# A nanobody against a glutathione transferase

Let's begin with an arginine. It sits on a helix of our target, a glutathione transferase from Oppiidae mites, and offers a partner both a charged tip and a long flank to lean against. Around it lie acidic side chains, more helical surface and a loop. All the structures and binding effects we will discuss are computed predictions, not measurements.

Here is the target: MSSAPVPTLGYWECRGMGQPIRSLLAYAGVNYTDKRYKFSVSEIWESDKTDTLGLDFPKLPYYIDGDLKLSQSMSILRYLGRKYALVATDDRQRALQDMCEQQVIDMAQSFVKTIVFAADYKAKTSDYLSSTLKPQLDLLVKFLADKQWLIGGQLSYVDFIAYEVMDWLRRFTPETIGKYATIGQYLDRFEALPAINAYQNSVQYKPGPIMGHGDGWNL

And here is the starting nanobody: QVQLQESGGGLVQPGGSLRLSCAASGFTIIGYYMSWVRQAPGEGREWVSSIKGRRGVTFYAKSVKGRFTIARDNVKNTLYLLMDSLKSDDTAVYYCAKSEGMYSLPSGSWGQGTQVTVSS

Backbone model:
């Protein structure tokens, strides 16, 4: 009974959408195997991808929890949110949670597309900051309002995604993020969670790279 | 009692290099956001760089990125700022600061500062 195999998270050797999953698992105190695949030896993932893992949809990230084998980062995060009580429990709050999830993913996608994967990102930075990022931050601040967490007084899996994306943006443009007191306080509040503080000061925490590949900004 | 003591400033020519030190006592720097802030004559204080956590996550102002490096020695409990390719605009008193969060105000733990002067 107590000797069941530990779960395995498989992802690239980077932060990306694997990192919210790692942070959630650390917060929940879950002992797991953090399997990391290097881009420079993609043959290792291609080998595992074919048949050795038994994934229905072989992709990174994957999460194997006993006989349950999941892929897709948002599906994994929603599963872990339910398992570790990091989800809204009433239908209205779940609807807001679903909407917030997608909004933060839109923020991540605009950043990755314009800054991380674009070789000409330096030429696009000023417009990205003024026309895309600042309006997104204005909306997020308004949505967060005086709440502790995005969905209210209790932590949701969406906060792990939002923290990660805000941390990427802070790494890229600390002055822009610094103009939003609410965002800064939110980041500090997340980092002050005891399990997160311990995790981020442990050897298991890897500060970078954010995406590990791309022709643009790649820290 | 929290104390911060800056040193290593001086007069240098443009393009020169300096290493600033900030010796901390009364707390362990690894647990906090540690920052360098500078103040030019007649100006407000300008954030320069920060470092946080045991893993050493670093942040830089746009004006110094690529030229300055924040570092620390956790055994000596000392923060450093390695400054290369110095410009006249870098002339300022440099302070180190301790804070609970990256954007939080320093907790009244300012040091005395160290003067950096870059002149031709």
């Amino acid at each position: 009974m107590s000797s069941a195999p530990v779960p395995t998270l498989g992802y690239w050797e980077c932060r990306g959408m694997g990192q919210p999953i790692r942070s959630l698992l650390a917060y929940a105190g879950v002992n797991y195997t953090d399997k990391r695949y290097k881009f420079s030896v993609s043959e290792i993932w291609e080998s595992d991808k074919t048949d050795t893992l038994g994934l229905d949809f072989p992709k990174l990230p994957y999460y194997i929890d006993g006989d349950l084998k999941l892929s897709q980062s948002m599906s994994i995060l929603r599963y872990l949110g339910r398992k570790y009580a990091l989800v809204a429990t009433d239908d209205r709050q779940r609807a807001l949670q679903d909407m917030c999830e997608q909004q933060v993913i839109d923020m991540a996608q605009s950043f990755v597309k314009t800054i991380v994967f674009a070789a000409d990102y330096k030429a696009k930075t000023s417009d990205y900051l003024s026309s895309t990022l600042k309006p997104q931050l204005d909306l997020l601040v308004k949505f967060l309002a005086d709440k502790q967490w995005l969905i209210g007084g209790q932590l949701s899996y969406v906060d792990f995604i939002a923290y990660e994306v805000m941390d990427w943006l802070r790494r890229f443009t600390p002055e822009t993020i610094g103009k939003y007191a609410t965002i800064g306080q939110y980041l500090d509040r997340f980092e002050a969670l005891p399990a997160i503080n311990a995790y981020q000061n442990s050897v298991q925490y890897k500060p970078g790279p954010i995406m590990g590949h791309g022709d643009g900004w790649n820290l | 009692q929290v104390q911060l003591q800056e040193s290593g400033g001086g007069l240098v020519q443009p393009g020169g290099s300096l290493r600033l030190s900030c010796a901390a006592s009364g707390f362990t720097i690894i647990g906090y956001y540690m920052s360098w802030v500078r103040q030019a004559p007649g100006e407000g204080r300008e954030w320069v760089s920060s470092i946080k956590g045991r893993r050493g996550v670093t942040f830089y102002a746009k004006s110094v990125k690529g030229r300055f490096t924040i570092a620390r020695d956790n055994v000596k409990n000392t923060l450093y700022l390695l400054m290369d390719s110095l410009k006249s605009d870098d002339t300022a008193v440099y302070y180190c600061a301790k804070s609970e969060g990256m954007y939080s105000l320093p907790s009244g733990s300012w040091g005395q500062g160290t003067q950096v002067t870059v002149s031709s």

Numbering runs sequentially along each chain, without an antibody scheme, and our arginine is the target's R170. Each variant is made from, and compared with, the best design so far, which I call the template.

## CDR2, between the target's loop and its arginines

We start with R55Q. According to the prediction, it makes the binder no better or worse at holding the target. The binder's R55 lies against the target's Y205 and P207 and hydrogen-bonds to the Y205 backbone, but also brings its positive charge near the target's K206. Glutamine keeps only the P207 contact, and the neighbouring R54 loses a backbone hydrogen bond with the target's N201. Relief from repulsion may offset those losses. The template stays.

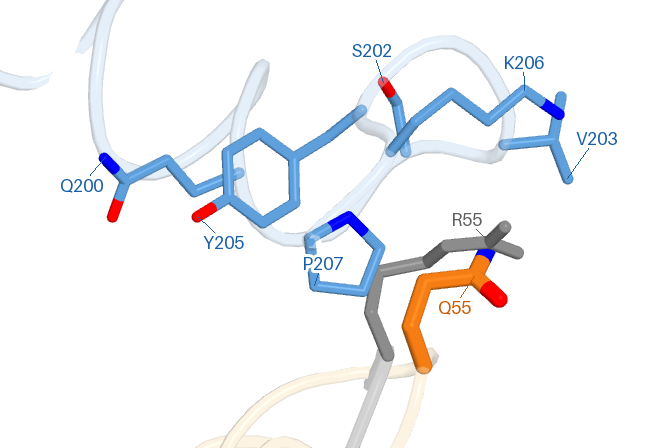
R55Q, with the old side chain in gray, the new one in orange, and target residues, including Y205, K206 and P207, in blue. Here and below, any dashes link polar atoms that lie close in one sampled model; a bond that most other predictions lack is treated as absent in the text.

R55Q together with F59Q may render the binder far less potent at binding than the template. The binder's F59 rests against the target's R170 and R171, whereas this variant cannot be placed reliably on the target. Since R55Q alone changes little, suspicion falls on F59Q. An aromatic face probably suits those arginines better than a small polar amide does.

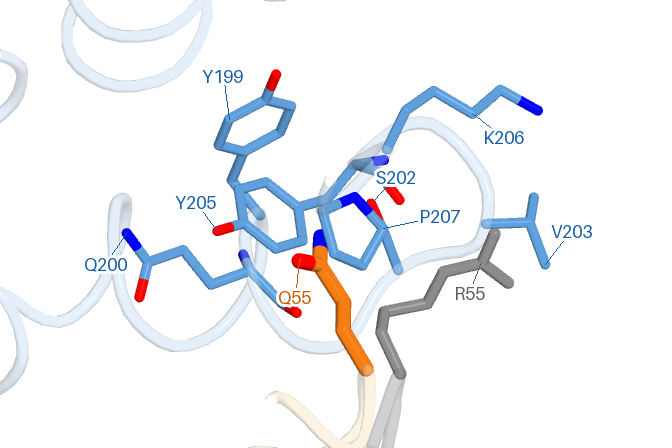
R55Q from this double variant, laid onto the template's pose, near the target's Y205, K206 and P207.

Predicted affinity after R54T with F59E is greatly reduced. In the template, R54 touches the target's N201 and F59 covers the arginine pair; for the variant, no dependable binding geometry emerges. You might expect glutamate to suit arginines, yet opposite charge does not rescue this combination. We cannot separate the costs of the two substitutions.

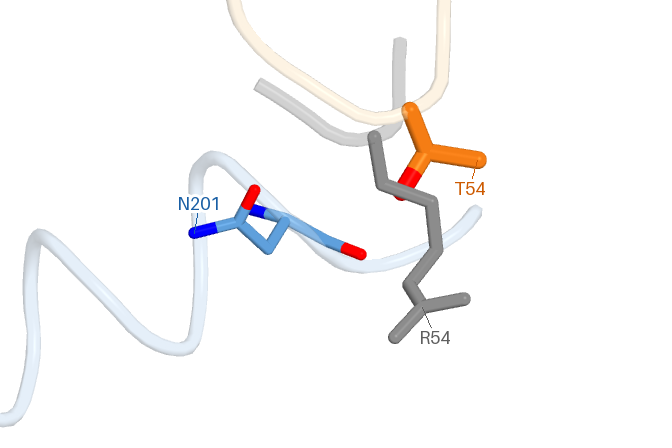
R54T, superimposed on the template's pose, beside the target's N201.

Introduced into the binder, R55H gives an improved computed affinity. Histidine preserves arginine's contacts with the target's Y205 and P207, including the backbone hydrogen bond, and adds a bond to the backbone of S202. The repulsion from the target's K206 disappears, although the binder's K52 loses its hydrogen bond to the target's Q200. A mostly neutral ring that both packs and hydrogen-bonds seems to suit this loop. R55H joins the template.

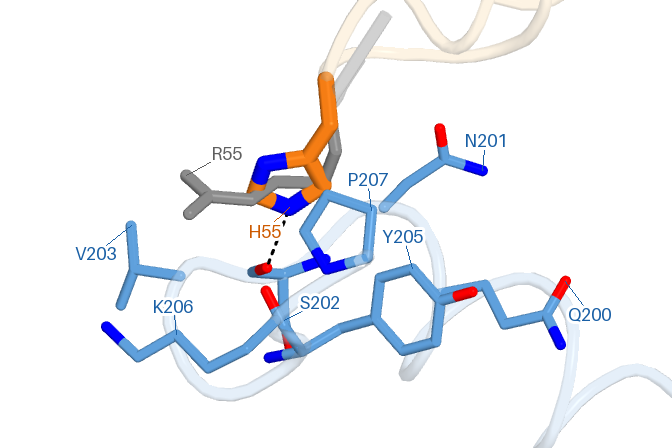
R55H beside the target's S202, Y205, K206 and P207.

## CDR1 and CDR3 on the helices

According to the prediction, Y33E makes the binder much worse at holding the target. Y33, in CDR1, hydrogen-bonds to the target's R170 and E191, and with glutamate there the binder's placement becomes uncertain. A tyrosine hydroxyl can both donate and accept, which is useful between opposite charges. Glutamate has less reach and may repel E191.

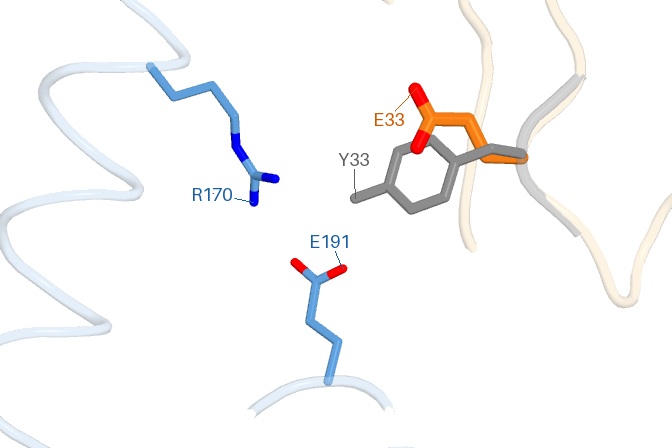
Y33E, laid onto the template's pose, with the target's R170 and E191.

In CDR3, M102L with Y103T is expected to leave the binder far less potent. M102 leans on the target's R170, Y103 spreads across R170, I177, G178 and G184, and both make backbone hydrogen bonds with the target's D188. The variant has no trustworthy bound structure. Threonine probably cannot cover the same surface as tyrosine, but the branched leucine could also contribute.

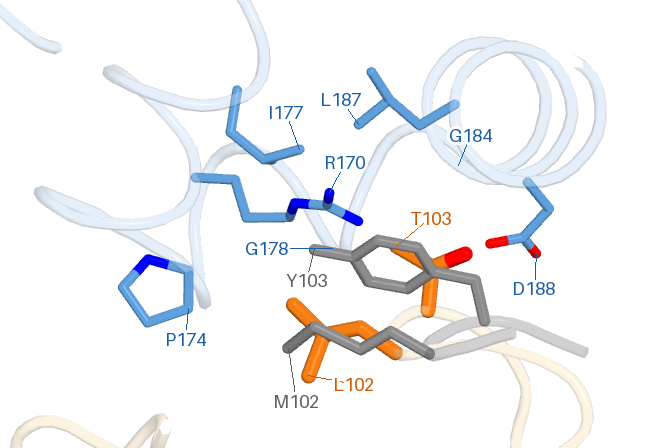
M102L and Y103T among the target's R170, I177, G178, G184 and D188.

Modelled affinity after M102D alone falls sharply. Methionine lays a flexible, nonpolar chain along the target's R170, while the aspartate variant finds no convincing fit. A short carboxylate is costly to strip of water, and here it would also sit near the target's acidic D188. Those penalties may outweigh any attraction to the arginine.

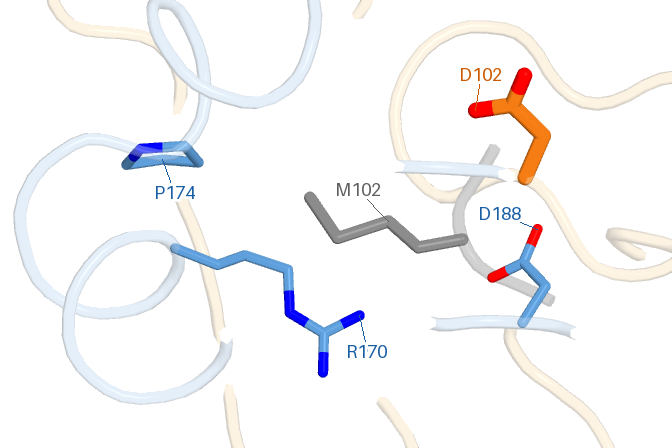
M102D, overlaid on the template's pose, near the target's R170, P174 and D188.

Y103N gives a predicted affinity that is severely compromised. The tyrosine's broad contact with the target's helices gives way to an unresolved binding mode, this time with M102 intact. The target's G178 and G184 have no side chains, so a flat ring can lie close to the backbone. Asparagine is presumably too small and polar to do that job.

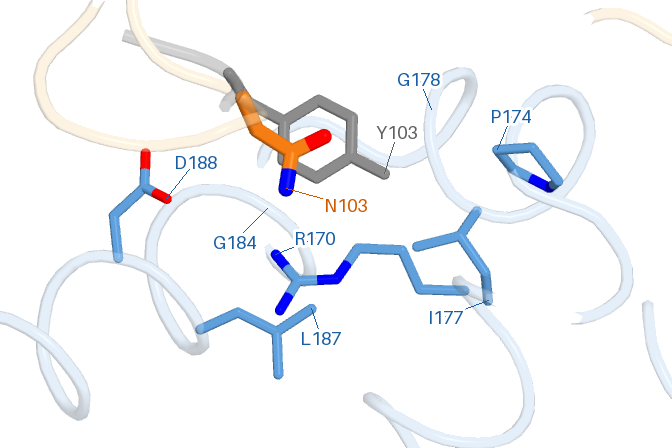
Y103N facing the target's R170, I177, G178 and G184.

## Around the target's E191, D188 and R170

The prediction for K52Y with H55V is a binder much worse at holding the target. K52 forms a salt bridge with the target's E191, though it also lies near the like-charged R170, and H55 bonds to the target's loop backbone. Tyrosine cannot supply that salt bridge, nor valine those hydrogen bonds. Either loss could matter, and the modelled complex is too uncertain to tell us which.

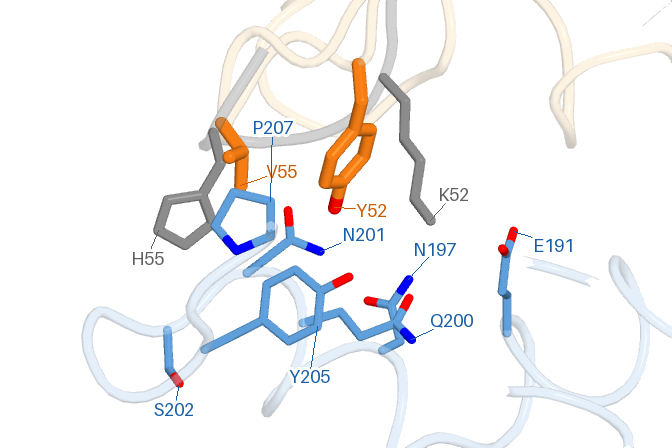
K52Y and H55V, laid onto the template's pose, with the target's E191, Q200, S202 and Y205.

Y33T with G101H may render the binder less potent than the template, by computation. Threonine loses tyrosine's hydrogen bonds to the target's R170 and E191 and finds no lasting partner. In CDR3, where glycine only grazes the target's D188, histidine settles against G184 and D188. Meanwhile the binder's Y103 trades the target's G184 for P174. The new contacts do not produce a net gain, and either substitution could bear the cost.

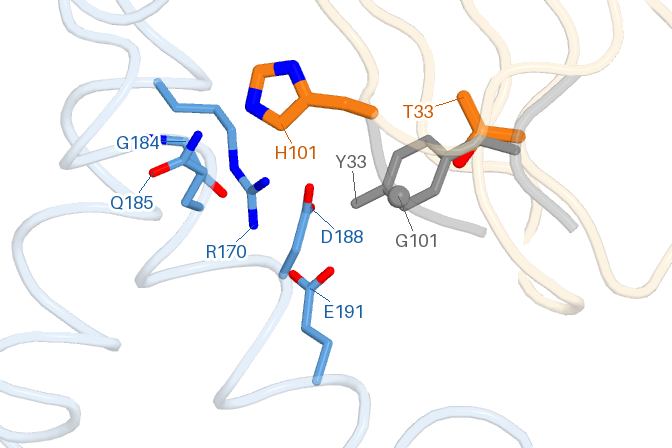
Y33T and G101H near the target's R170, G184, D188 and E191.

Predicted affinity after Y103R is greatly reduced. Tyrosine covers the patch between the target's R170 and G184, but the arginine variant cannot be positioned with confidence. Recall asparagine: neither a short polar side chain nor a long charged one replaces the ring. Aromatic packing is the likely requirement, and repulsion from R170 may add to the penalty here.

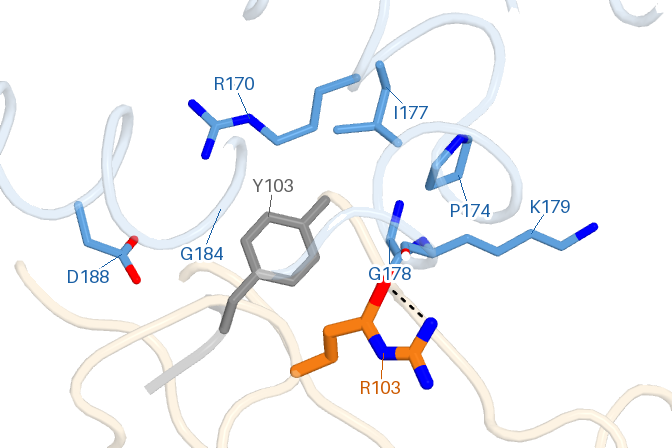
Y103R among the target's R170, P174, I177, G178 and G184.

Introduced alone, G101L severely compromises the computed affinity. Glycine's faint touch on the target's D188 is little to lose, yet the variant has no well-defined bound arrangement. Perhaps CDR3 needs glycine's flexibility, or a greasy side chain sits poorly beside the aspartate. Bulk alone is an incomplete explanation, because the variant carrying histidine here still docks.

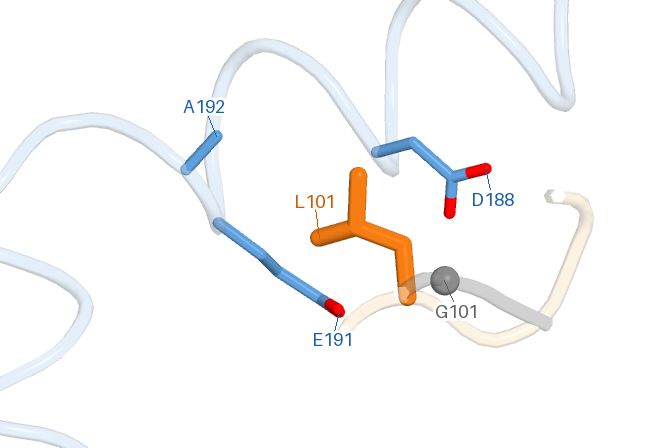
G101L beside the target's D188, E191 and A192.

According to the prediction, Y33T with F59V makes the binder far worse at holding the target. Both original rings contact the target's R170, with Y33 also reaching E191 and F59 reaching R171. Without them, no reliable complex appears. Valine's small surface may be part of the problem, in keeping with the other F59 variants, though this pair does not isolate it.

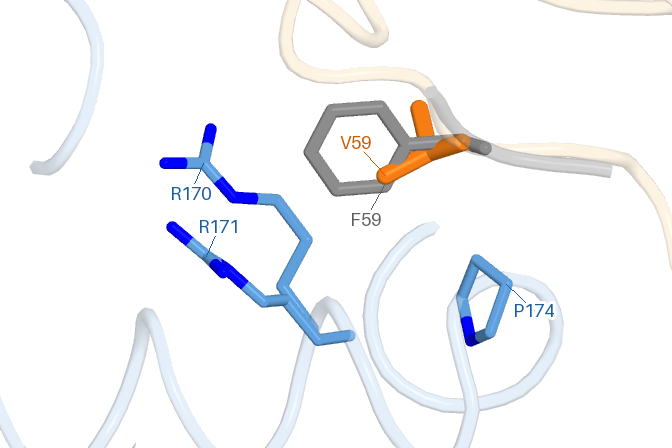
F59V next to the target's R170, R171 and P174.

## The target's loop from S202 to P207

H55N is expected to render the binder far less potent than the template. Histidine bonds to the backbone of the target's S202 and Y205 and nestles against Y205 and P207. With asparagine, the binder's position is in doubt. Since asparagine can also hydrogen-bond, reach and shape probably matter as well as polarity.

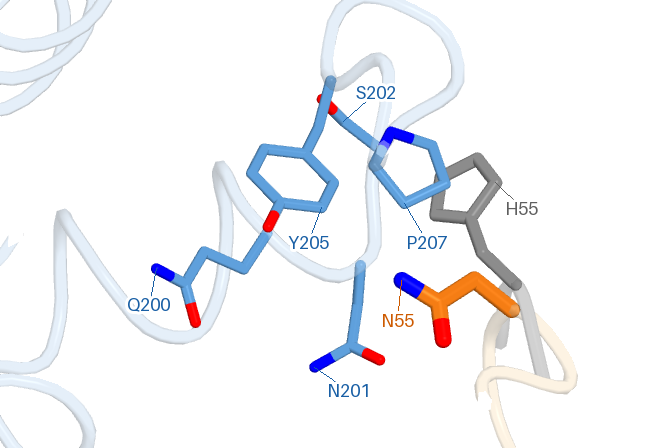
H55N, superimposed on the template's pose, by the target's S202, Y205 and P207.

Modelled affinity after H55G is reduced. Histidine's hydrogen bonds and packing vanish, leaving glycine just brushing the target's P207, which plausibly accounts for the loss. Notice, though, that removing the side chain costs less than installing asparagine. The contacts do not explain that difference.

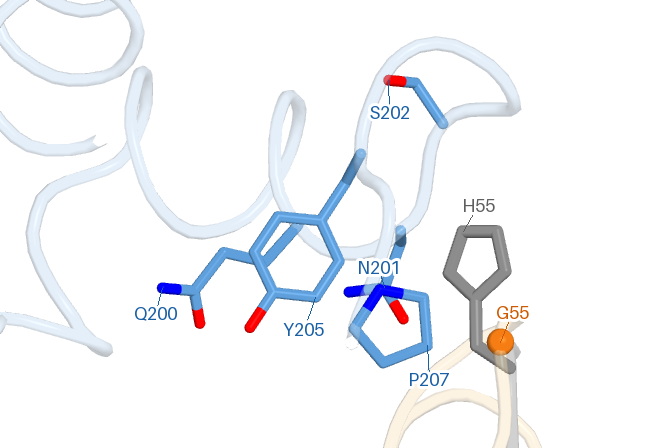
H55G by the target's S202, Y205 and P207.

## The flanks of CDR3 and the target's E191

Introduced into CDR3, E100K gives an improved predicted affinity. Neither glutamate nor lysine makes a persistent contact with the target, so we have no direct explanation. Reversing the charge might help at longer range, given the target's acidic D188 and E191, but that is an inference. E100K joins R55H in the template.

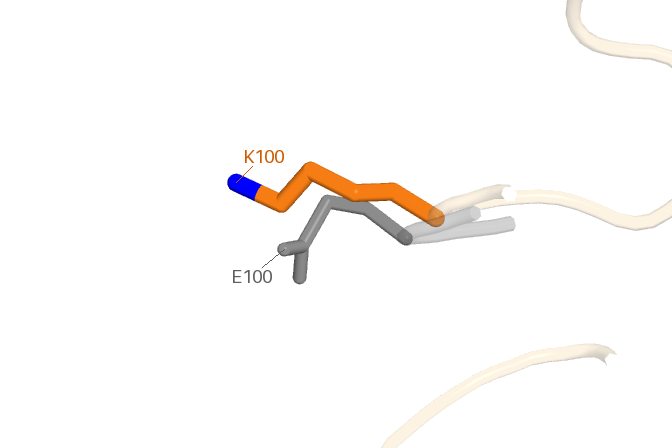
E100K, with no target residue close enough to be drawn.

According to the prediction, K52R with G108A makes the binder better at holding the target. Lysine's salt bridge to the target's E191 gives way to arginine lying along E191 and Q200 and hydrogen-bonding to Q200. The binder's position 108 has no stable contact before or after.

There are shifts elsewhere, too. The binder's Y103 gains packing and a backbone hydrogen bond with the target's D188, while giving up its contact with I177 and its bond to the P174 backbone. The framework's W47 loses touch with the target's E175. Arginine's reach is an appealing explanation, but alanine could be influencing the shape of CDR3, so neither gets sole credit. Both enter the template.

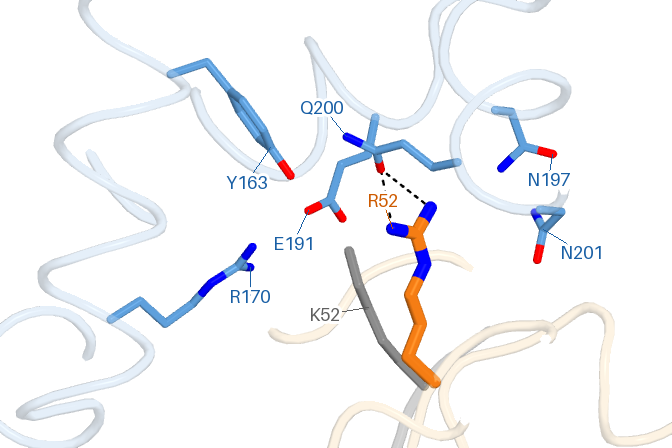
K52R among the target's R170, E191, N197 and Q200.

Y33I is predicted to leave the binder less potent than this template. Here tyrosine lies against the target's E191 and hydrogen-bonds to it, while isoleucine makes no sustained contact. The binder's R52 gains a salt bridge to E191 but loses its packing against the target's Q200. As in the other variants at position 33, the missing feature seems to be a hydroxyl held out on a long, rigid ring. We keep tyrosine.

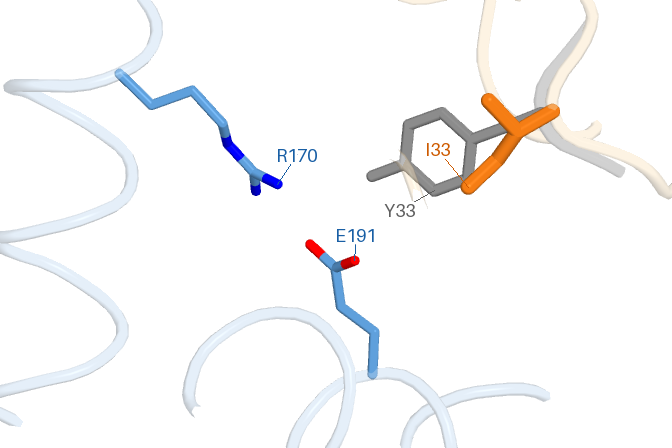
Y33I facing the target's R170 and E191.

## The whole interface

The best design overall carries K52R, R55H, E100K and G108A. It is predicted to bind far better than the start, and its interface is modelled with confidence.

Here is its sequence: QVQLQESGGGLVQPGGSLRLSCAASGFTIIGYYMSWVRQAPGEGREWVSSIRGRHGVTFYAKSVKGRFTIARDNVKNTLYLLMDSLKSDDTAVYYCAKSKGMYSLPSASWGQGTQVTVSS

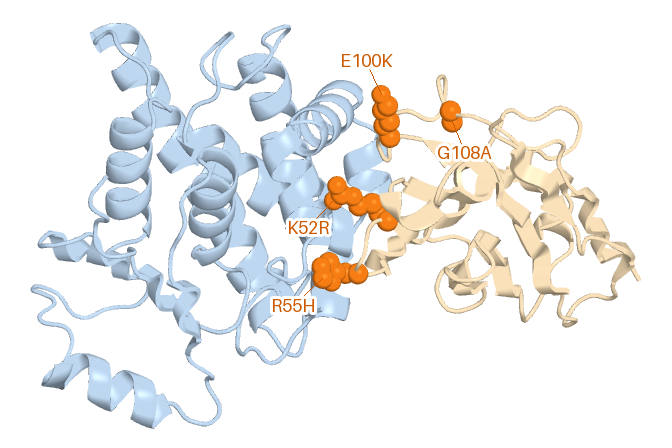
The whole final complex, with the target in pale blue, the binder in pale orange, and the side chains that differ from the start as orange spheres.

So what does this target want from a binder? Around the target's R170, the predictions favor packing surfaces: the binder's phenylalanine at 59, methionine at 102 and tyrosine at 103, the last extending over the target's helical glycines. They favor tyrosine at 33 to hydrogen-bond with the target's E191, and histidine at 55 to fit the target's loop and bond to its backbone. At binder position 52 they favor a long, positive side chain, with arginine preferred when accompanied by alanine at 108. At 100, lysine is preferred to glutamate, even without direct contact.

The predictions argue against replacing the binder's rings with short side chains, and against arginine at 103 or leucine at 101, where glycine remains the safest choice. They also discourage adding an acid simply because a target arginine is nearby: every variant with an acid at 33, 59 or 102 is predicted to bind far more weakly.